Reshaping a minibinder against a bacterial thioesterase domain

A glutamate sits on a helix of the target, a charged side chain among valine, leucine and alanine neighbours, with an exposed β-strand running nearby. The target is a thioesterase domain-containing protein from a Deltaproteobacteria bacterium, and the binder is a 71-residue miniprotein. None of these binders has been made or assayed, and every structure and outcome is computed.

Target sequence: MGIPHTPPARFEVEEDGAVVLPMDHPLAHDGVYLSCALVELAAQLAGRALGSSTVARAGVLVEVRELRLAARAVAGGTRLLPELVIERAAPPLPRVFVRLPGVLEARLTLKVAG

Starting binder: MSFLDLLRQLEKIAEAFGSSELRFNVPKDADIDLDGLDKAKKKQTIQLSENTTAEIEQTDDGYDIIIKIKN

Predicted complex (target, then binder):
Amino acid sequence: MGIPHTPPARFEVEEDGAVVLPMDHPLAHDGVYLSCALVELAAQLAGRALGSSTVARAGVLVEVRELRLAARAVAGGTRLLPELVIERAAPPLPRVFVRLPGVLEARLTLKVAG
Amino acid sequence: MSFLDLLRQLEKIAEAFGSSELRFNVPKDADIDLDGLDKAKKKQTIQLSENTTAEIEQTDDGYDIIIKIKN
């Protein structure tokens, strides 16, 4: 009945938590990411941090507060070391602060299935 | 980037997560160009596409934005 939606293409997270922005990711345009587009990366990291052990059960992003952009755009190939603080872990509306140094920071609220 | 460009990117984010409504707060001193925004209005609605609107409210601390997508 409902139309399925496709989750955004995943970013690969290295063992130390770093993310190297792929040159050919769907969010990239000519190898460049608009910084605000990387809210998608922030949301994926927040879902991962909340223990969404199955990729298919990533939470739905419902609110982004205090969004601050550190730059307009970021080149593909850039290595980011994200900083995350889980401010509220409990369902149904966990909240995570995410800082992508040199890119953005924001507080994200996700809606997760109980 | 201009404020309209920001709104269009926020629309893409809402679409990617399947959200019919996504709320954003942007602090006033965020480094965002307000070109295209009527600063005299406390509340305004911008039609971003056939199925998407942005409702924008100026607050003391910045802007509250609601992206709404119709199916």
């Amino acid at each position: 009945m409902g139309i399925p939606h496709t989750p955004p293409a995943r970013f690969e997270v290295e063992e130390d938590g770093a993310v190297v922005l792929p040159m050919d990711h769907p969010l990239a345009h000519d190898g460049v990411y608009l910084s605000c587009a990387l809210v998608e990366l922030a949301a994926q990291l927040a879902g991962r941090a909340l223990g969404s052990s199955t990729v298919a059960r990533a939470g739905v992003l419902v609110e982004v507060r205090e969004l601050r952009l550190a730059a307009r755009a970021v080149a593909g190939g850039t290595r980011l070391l994200p900083e995350l603080v889980i401010e509220r872990a409990a369902p149904p509306l966990p909240r995570v602060f995410v800082r992508l140094p040199g890119v953005l920071e924001a507080r994200l609220t996700l809606k997760v299935a109980g | 980037m201009s404020f309209l460009d920001l709104l269009r990117q926020l629309e893409k984010i809402a679409e990617a997560f399947g959200s019919s409504e996504l709320r954003f707060n942007v602090p006033k001193d965020a480094d965002i160009d307000l070109d295209g925004l009527d600063k005299a209005k406390k509340k305004q609605t911008i039609q971003l596409s056939e199925n998407t609107t942005a409702e924008i409210e100026q607050t003391d601390d910045g802007y509250d934005i609601i992206i709404k997508i119709k199916n």

The binder's first helix lies against target C36, V39 and that glutamate, E40. Its first strand pairs with the target strand through backbone hydrogen bonds from V62 to L67. Each mutant is compared with the parent sequence, the best design so far. Substitutions always refer to the binder.

We begin with Q9→E + G18→F + L22→V + N25→K. Q9 rests on target L34 and C36, G18 grazes target H5, L22 lies against target L61 and V62, and N25 pairs with the target strand beside R65. This mutant is predicted to perform far worse than the parent sequence. No reliable bound arrangement emerges, so the cause is unclear, although a lysine near target R65 could be repelled.

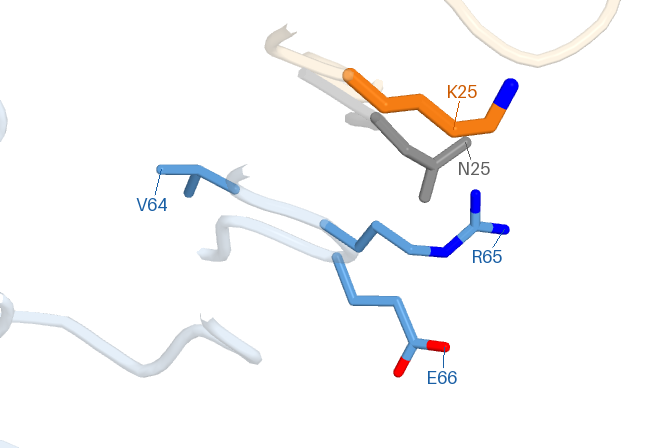
N25→K beside target V64, R65 and E66, with the old side chain gray, the new one orange and target residues blue. These views use one predicted model apiece and draw its polar contacts as dashes; a bond that most other predictions lack is treated as absent in the text.

A30→S changes a loop residue that only brushes target L67. Carrying it, the binder is essentially unchanged in predicted binding. Serine brushes target L67 and R68 without forming a hydrogen bond, and the parent sequence stays.

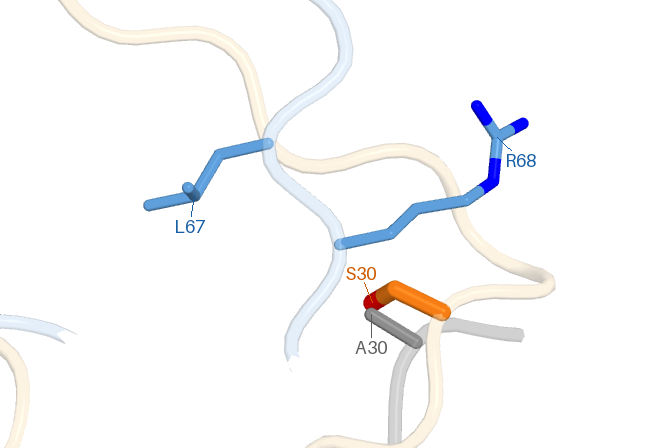
A30→S near target L67 and R68.

In L10→M + F17→H + A30→S, L10 has no lasting target contact, F17 lies against target P8, E40, A43 and L61, and A30 skims target L67. Predicted affinity rises greatly, and this becomes the parent sequence. M10 reaches target V39 and V64. H17 hydrogen-bonds to target E40 and the L61 backbone, while binder N25 gives up its backbone pairing with target E66. Since A30→S did little alone, the gain probably comes from flexible methionine filling a hydrophobic gap, histidine satisfying polar groups that phenylalanine cannot, or both.

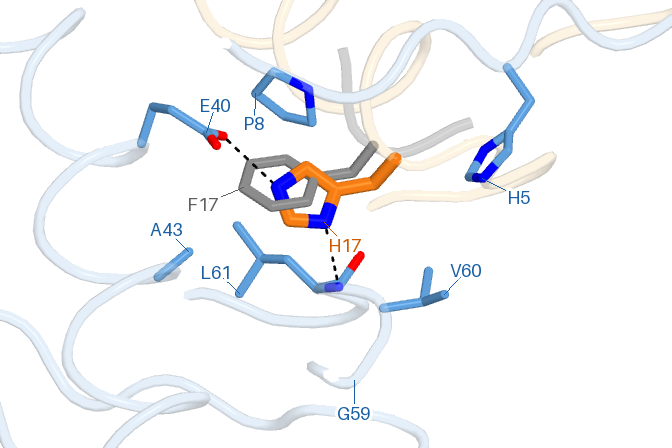
F17→H among target P8, E40, A43 and L61.

H17→F + L22→W + N71→S alters the histidine bonded to target E40 and L61, the leucine against target L61 and V62, and a terminal residue touching target I3. The predicted verdict is a severely impaired binder. F17 makes only nonpolar contacts, S71 leaves the target, and W22 extends to target V64, which binder M10 no longer reaches. Lost hydrogen bonds and crowding by tryptophan are both plausible causes.

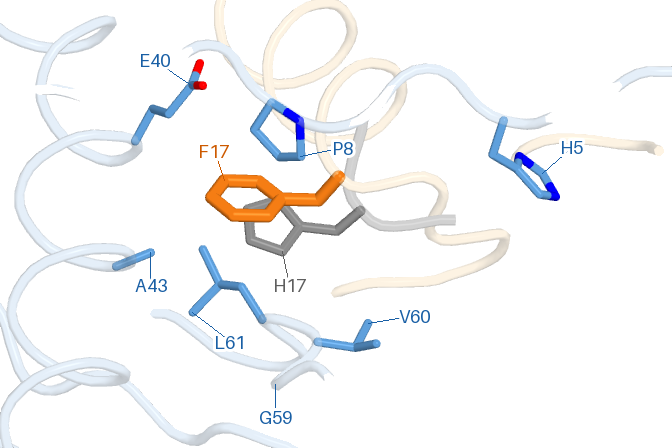
H17→F among target E40, A43 and L61.

Next is A16→W + H17→V + V26→F + S30→V. A16 touches target P8, H17 bonds to target E40 and L61, and V26 and S30 graze target L67. Were the binder to take these on, the expected result would be a large loss of binding. W16 spreads over target P8, H25, P26, L27 and E40, while F26 meets target L67 and V30 meets target R68. However, V17 cannot replace the histidine's bonds, and binder M10 loses target V39 and V64. Added surface apparently does not make up for these losses.

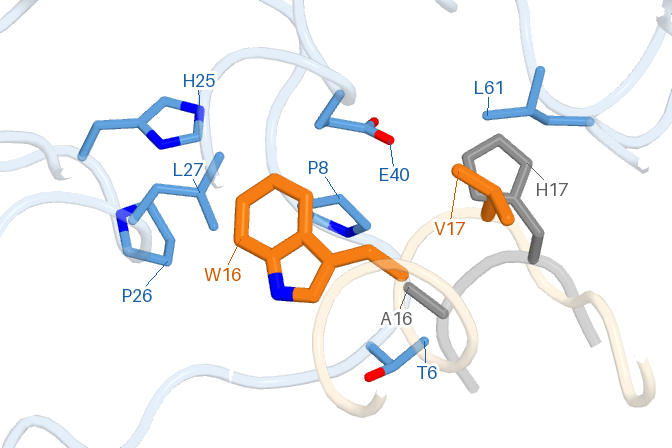
A16→W and H17→V with target P8, H25, P26, L27, E40 and L61.

I13→R replaces a helix residue lying against target V39 and E40. The mutant is predicted to perform worse than the parent sequence. Arginine forms a salt bridge with target E40, but both it and binder M10 lose target V39. The charge pair seems to be worth less than the hydrophobic cover it displaces.

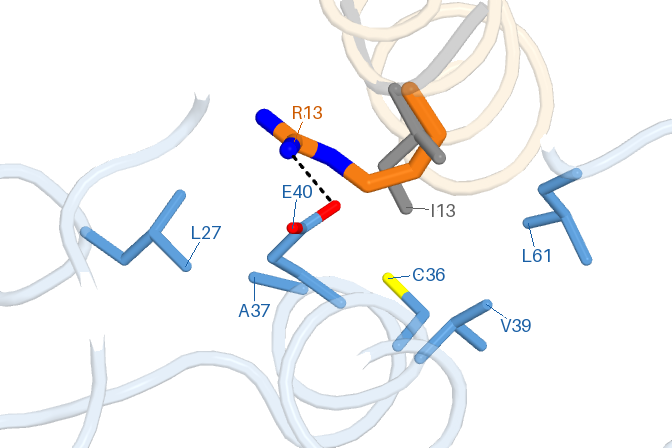
I13→R beside target V39 and E40.

R23→K concerns a strand residue whose backbone pairs with target V62 and V64 and whose side chain lies along target E63. With lysine, the binder's modelled binding is about the same. All these contacts persist, as expected when one long, positive side chain replaces another. The parent sequence keeps arginine.

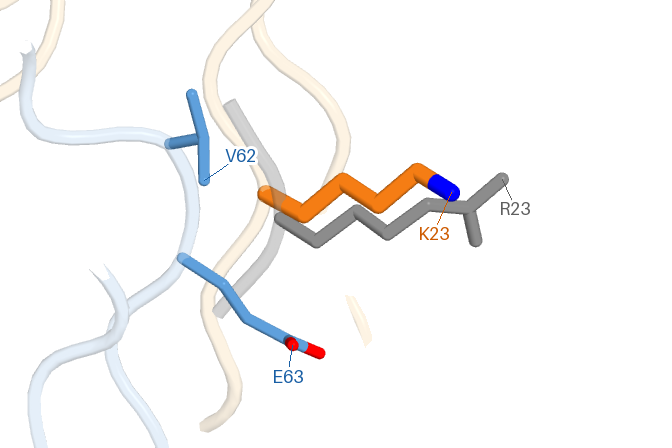
R23→K beside target V62 and E63.

G18→W + R23→K + F24→W + N25→W changes the glycine near target H5 and a stretch of strand in which R23 and N25 pair with the target backbone and F24 touches target V64. Computed affinity falls steeply, and the binder finds no dependable placement. Because R23→K was tolerated alone, the tryptophans are the likely cause, perhaps by obstructing strand pairing or straining the loop.

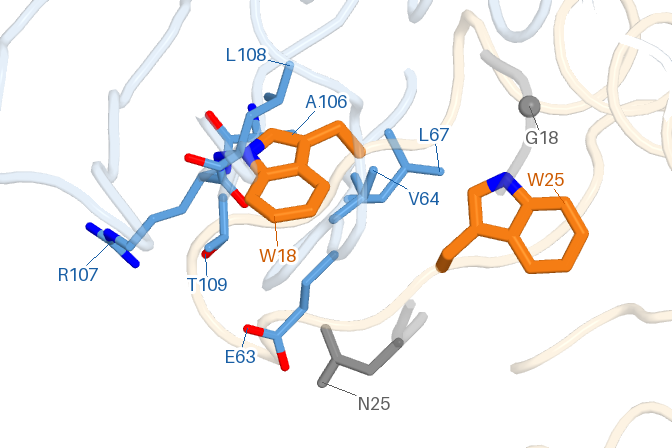
N25→W and G18→W, overlaid on the parent's pose, with target E63, V64, L67 and A106 to T109.

In S2→Y + D5→T + M10→Y, S2 and D5 have no steady partners, while M10 touches target V39 and V64. The prediction is a much weaker binder. Y2 meets target L69 and R72, T5 grazes target L34, and Y10 touches target C36, V39 and L67. Meanwhile, binder M1 loses target C36 and L69, and binder I13 loses target V39. The rigid rings may be displacing their neighbours.

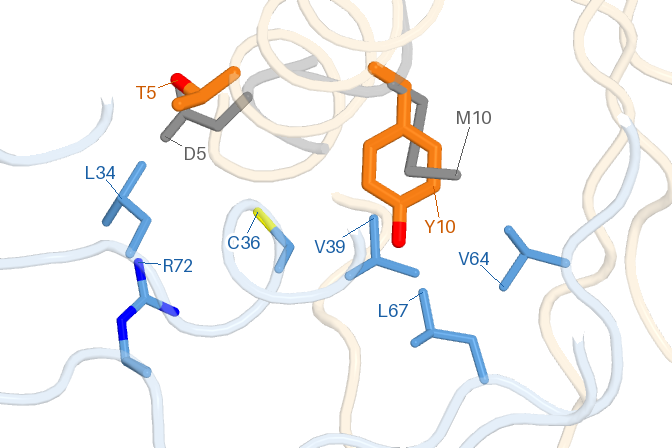
M10→Y and D5→T with target L34, C36, V39, V64 and L67.

Consider I13→M + P27→G + I32→V + D64→H. I13 touches target V39 and E40, P27 target R68, and I32 target L69, while D64 forms a salt bridge with target R65. Adopting these is predicted to cost binding. M13 trades target E40 for L61, and G27 gains backbone pairing with target L67. But V32 only skims target L69 and R72, the salt bridge disappears, and binder M10 loses target V39. These losses may outweigh the new pairing.

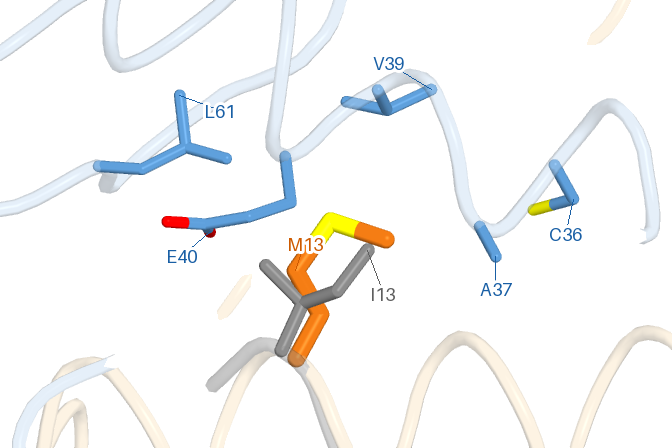
I13→M among target V39, E40 and L61.

F24→L changes a strand residue resting on target V64. This mutant is predicted to outperform the parent sequence, and it takes its place. Leucine touches both V64 and L67 of the target. Binder N25 regains backbone pairing with target E66, binder S30 bonds to the target L67 backbone, and binder M10 shifts from target V64 to C36. The smaller side chain probably lets the strands settle together more closely.

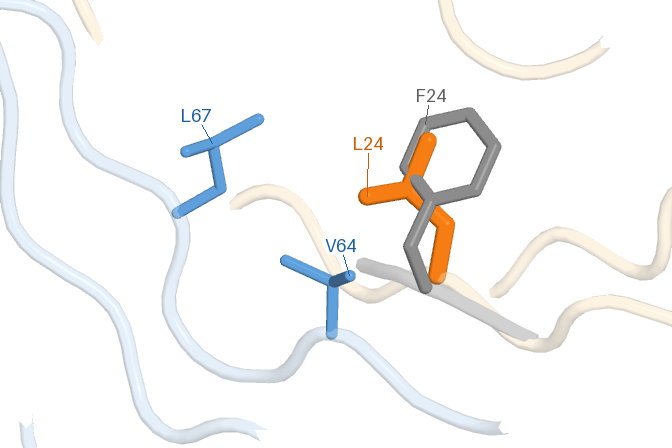
F24→L beside target V64 and L67.

In M1→F + M10→Q + V26→Y, M1 spans target L34, C36, L69 and R72, M10 covers target C36 and V39, and V26 brushes target L67. So modified, the binder is strongly impaired in predicted binding. F1 keeps only target L34 and R72. Q10 bonds to the target C36 backbone but leaves V39, and Y26 meets target L67 as binder L24 loses it. Thinner hydrophobic packing is a likely explanation.

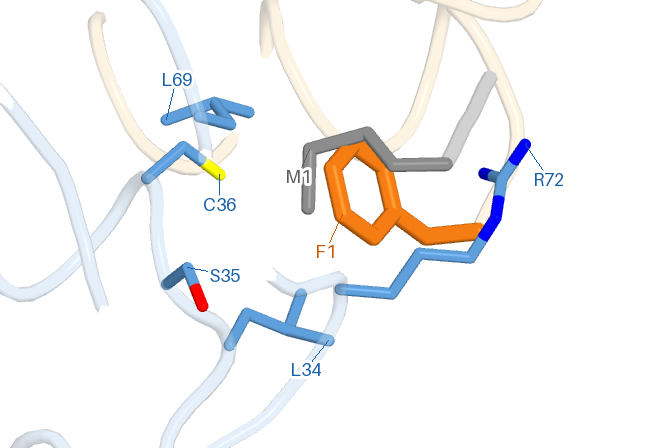
M1→F among target L34, C36, L69 and R72.

E21→N alters a strand residue in marginal contact with target V62. Predicted affinity roughly matches that of the parent sequence, which is retained. Asparagine is just as marginal, suggesting that the charge here matters little.

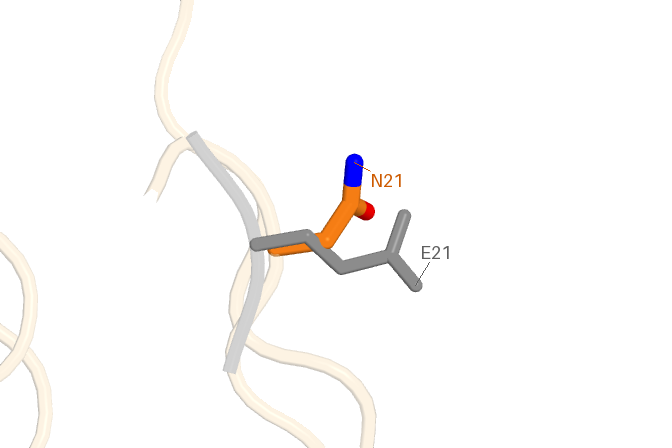
E21→N, with no target residue close enough to be drawn.

I13→V + R23→P + L24→F + D29→N involves I13 on target V39 and E40, R23 paired with target V62 and V64, L24 on target V64 and L67, and D29 in a salt bridge with target R68. The computed verdict is a far poorer binder. Proline has no backbone NH to donate, and pairing with target V62 goes. V13 loses target E40, N29 loses the salt bridge, and the contacts gained with L24 disappear. Any of these could contribute.

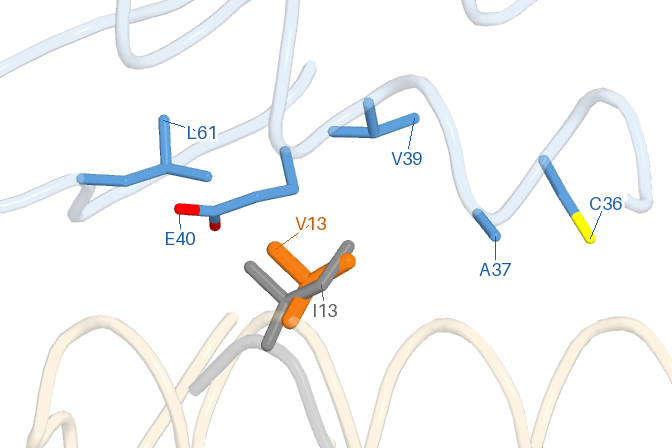
I13→V beside target V39 and E40.

In Q9→S + S19→V + N25→S + D31→N, Q9 touches target C36 and A37, S19 bonds to the target L61 backbone, N25 pairs with the target strand, and D31 skims target L69. Taking these on is expected to improve binding, and the mutant becomes the parent sequence. S9 keeps target C36, V19 trades the hydrogen bond for contact with target V60, and S25 preserves the pairing. N31 and binder S30 now both bond to the target L69 backbone, although S30 releases target L67 and binder L6 leaves target C36. The longer run of backbone bonds may help, but no single substitution can be credited.

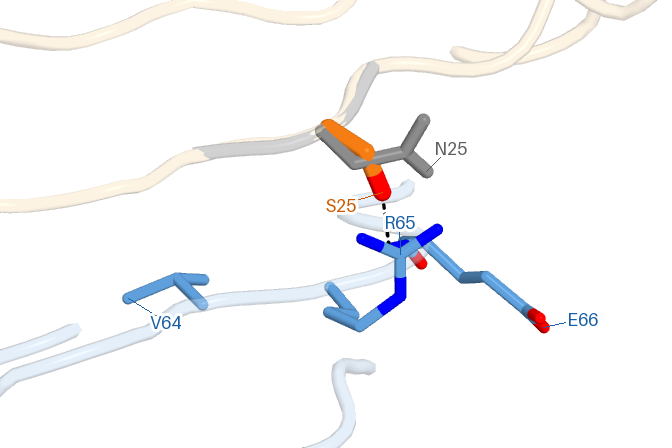
N25→S beside target V64, R65 and E66.

L24→F + S25→E + D64→Q changes L24 on target V64 and L67, S25 paired with target V64, E66 and L67, and D64, now only grazing target R65. The mutant is predicted to bind less well than the parent sequence. F24 again misses target L67, and Q64 has no lasting partner. E25 brings its negative charge near target E66 and loses backbone pairing with it, so repulsion may add to phenylalanine's poorer fit.

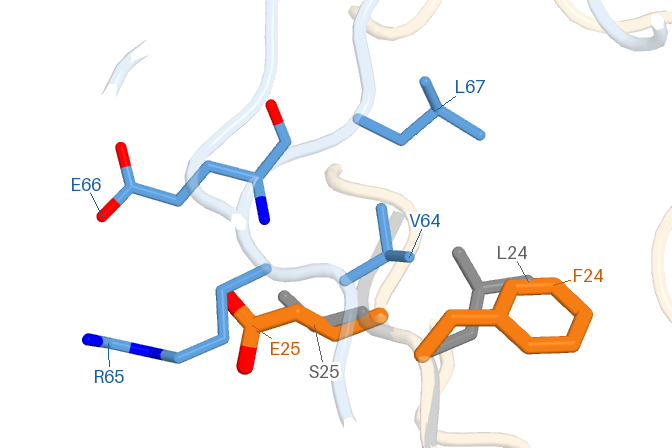
S25→E and L24→F along target V64, R65, E66 and L67.

In S9→N + S25→T + S30→T, S9 touches target C36, S25 pairs with the target strand beside R65, and S30 pairs with target L69. Carrying these, the binder is about level in predicted binding, and the parent sequence stands. N9 adds target A37, T25 keeps the pairing but leaves target R65, and T30 bonds to the target L67 and L69 backbone, while binder N31 loses its bond. Small gains and losses appear to cancel.

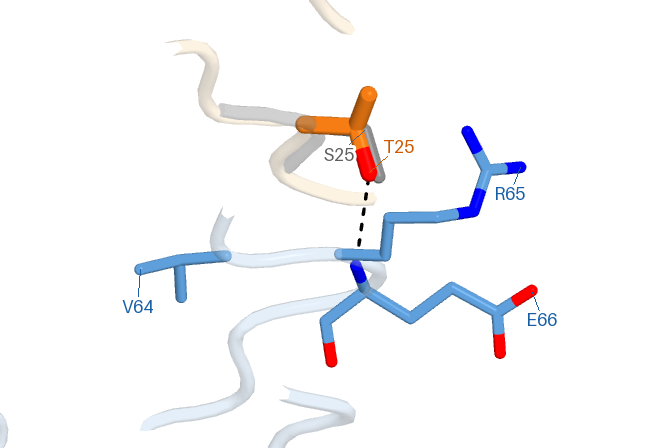
S25→T beside target V64, R65 and E66.

The best design carries Q9→S + L10→M + F17→H + S19→V + F24→L + N25→S + A30→S + D31→N. It is predicted to bind far better than the starting binder, with a confidently modelled interface.

Final binder: MSFLDLLRSMEKIAEAHGVSELRLSVPKDSNIDLDGLDKAKKKQTIQLSENTTAEIEQTDDGYDIIIKIKN

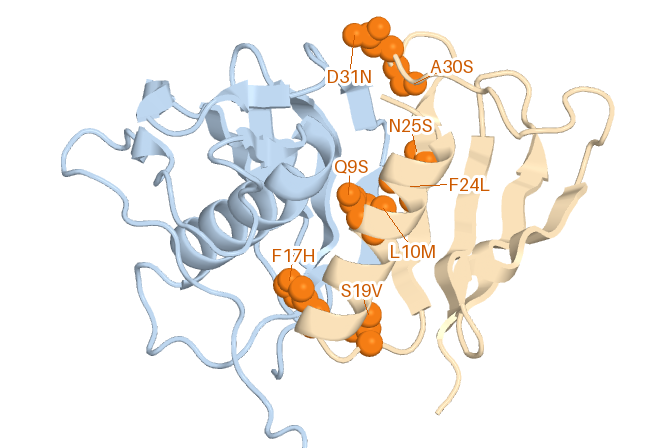
The final complex, with the target pale blue, the binder pale orange and side chains that differ from the start as orange spheres.

The predictions favor a binder that pairs with the target strand from V62 through L69 while covering the hydrophobic surface around target C36 and V39. On the binder's helix side, they favor methionine at 1 and 10, isoleucine at 13, and histidine at 17 to bond with target E40 and the L61 backbone. Along the binder's strand, they favor leucine at 22 and 24, a long positive side chain at 23, and a small neutral polar one at 25. Beyond it, polar residues at 30 and 31 meet the target L69 backbone, and aspartate at 29 pairs with target R68.

The clearest single-substitution preferences are leucine over phenylalanine at 24 and isoleucine over arginine at 13. With less certainty, because these substitutions came in groups, the predictions advise against proline at 23, charge at 25, replacing the histidine at 17, and adding bulky aromatic rings to the interface.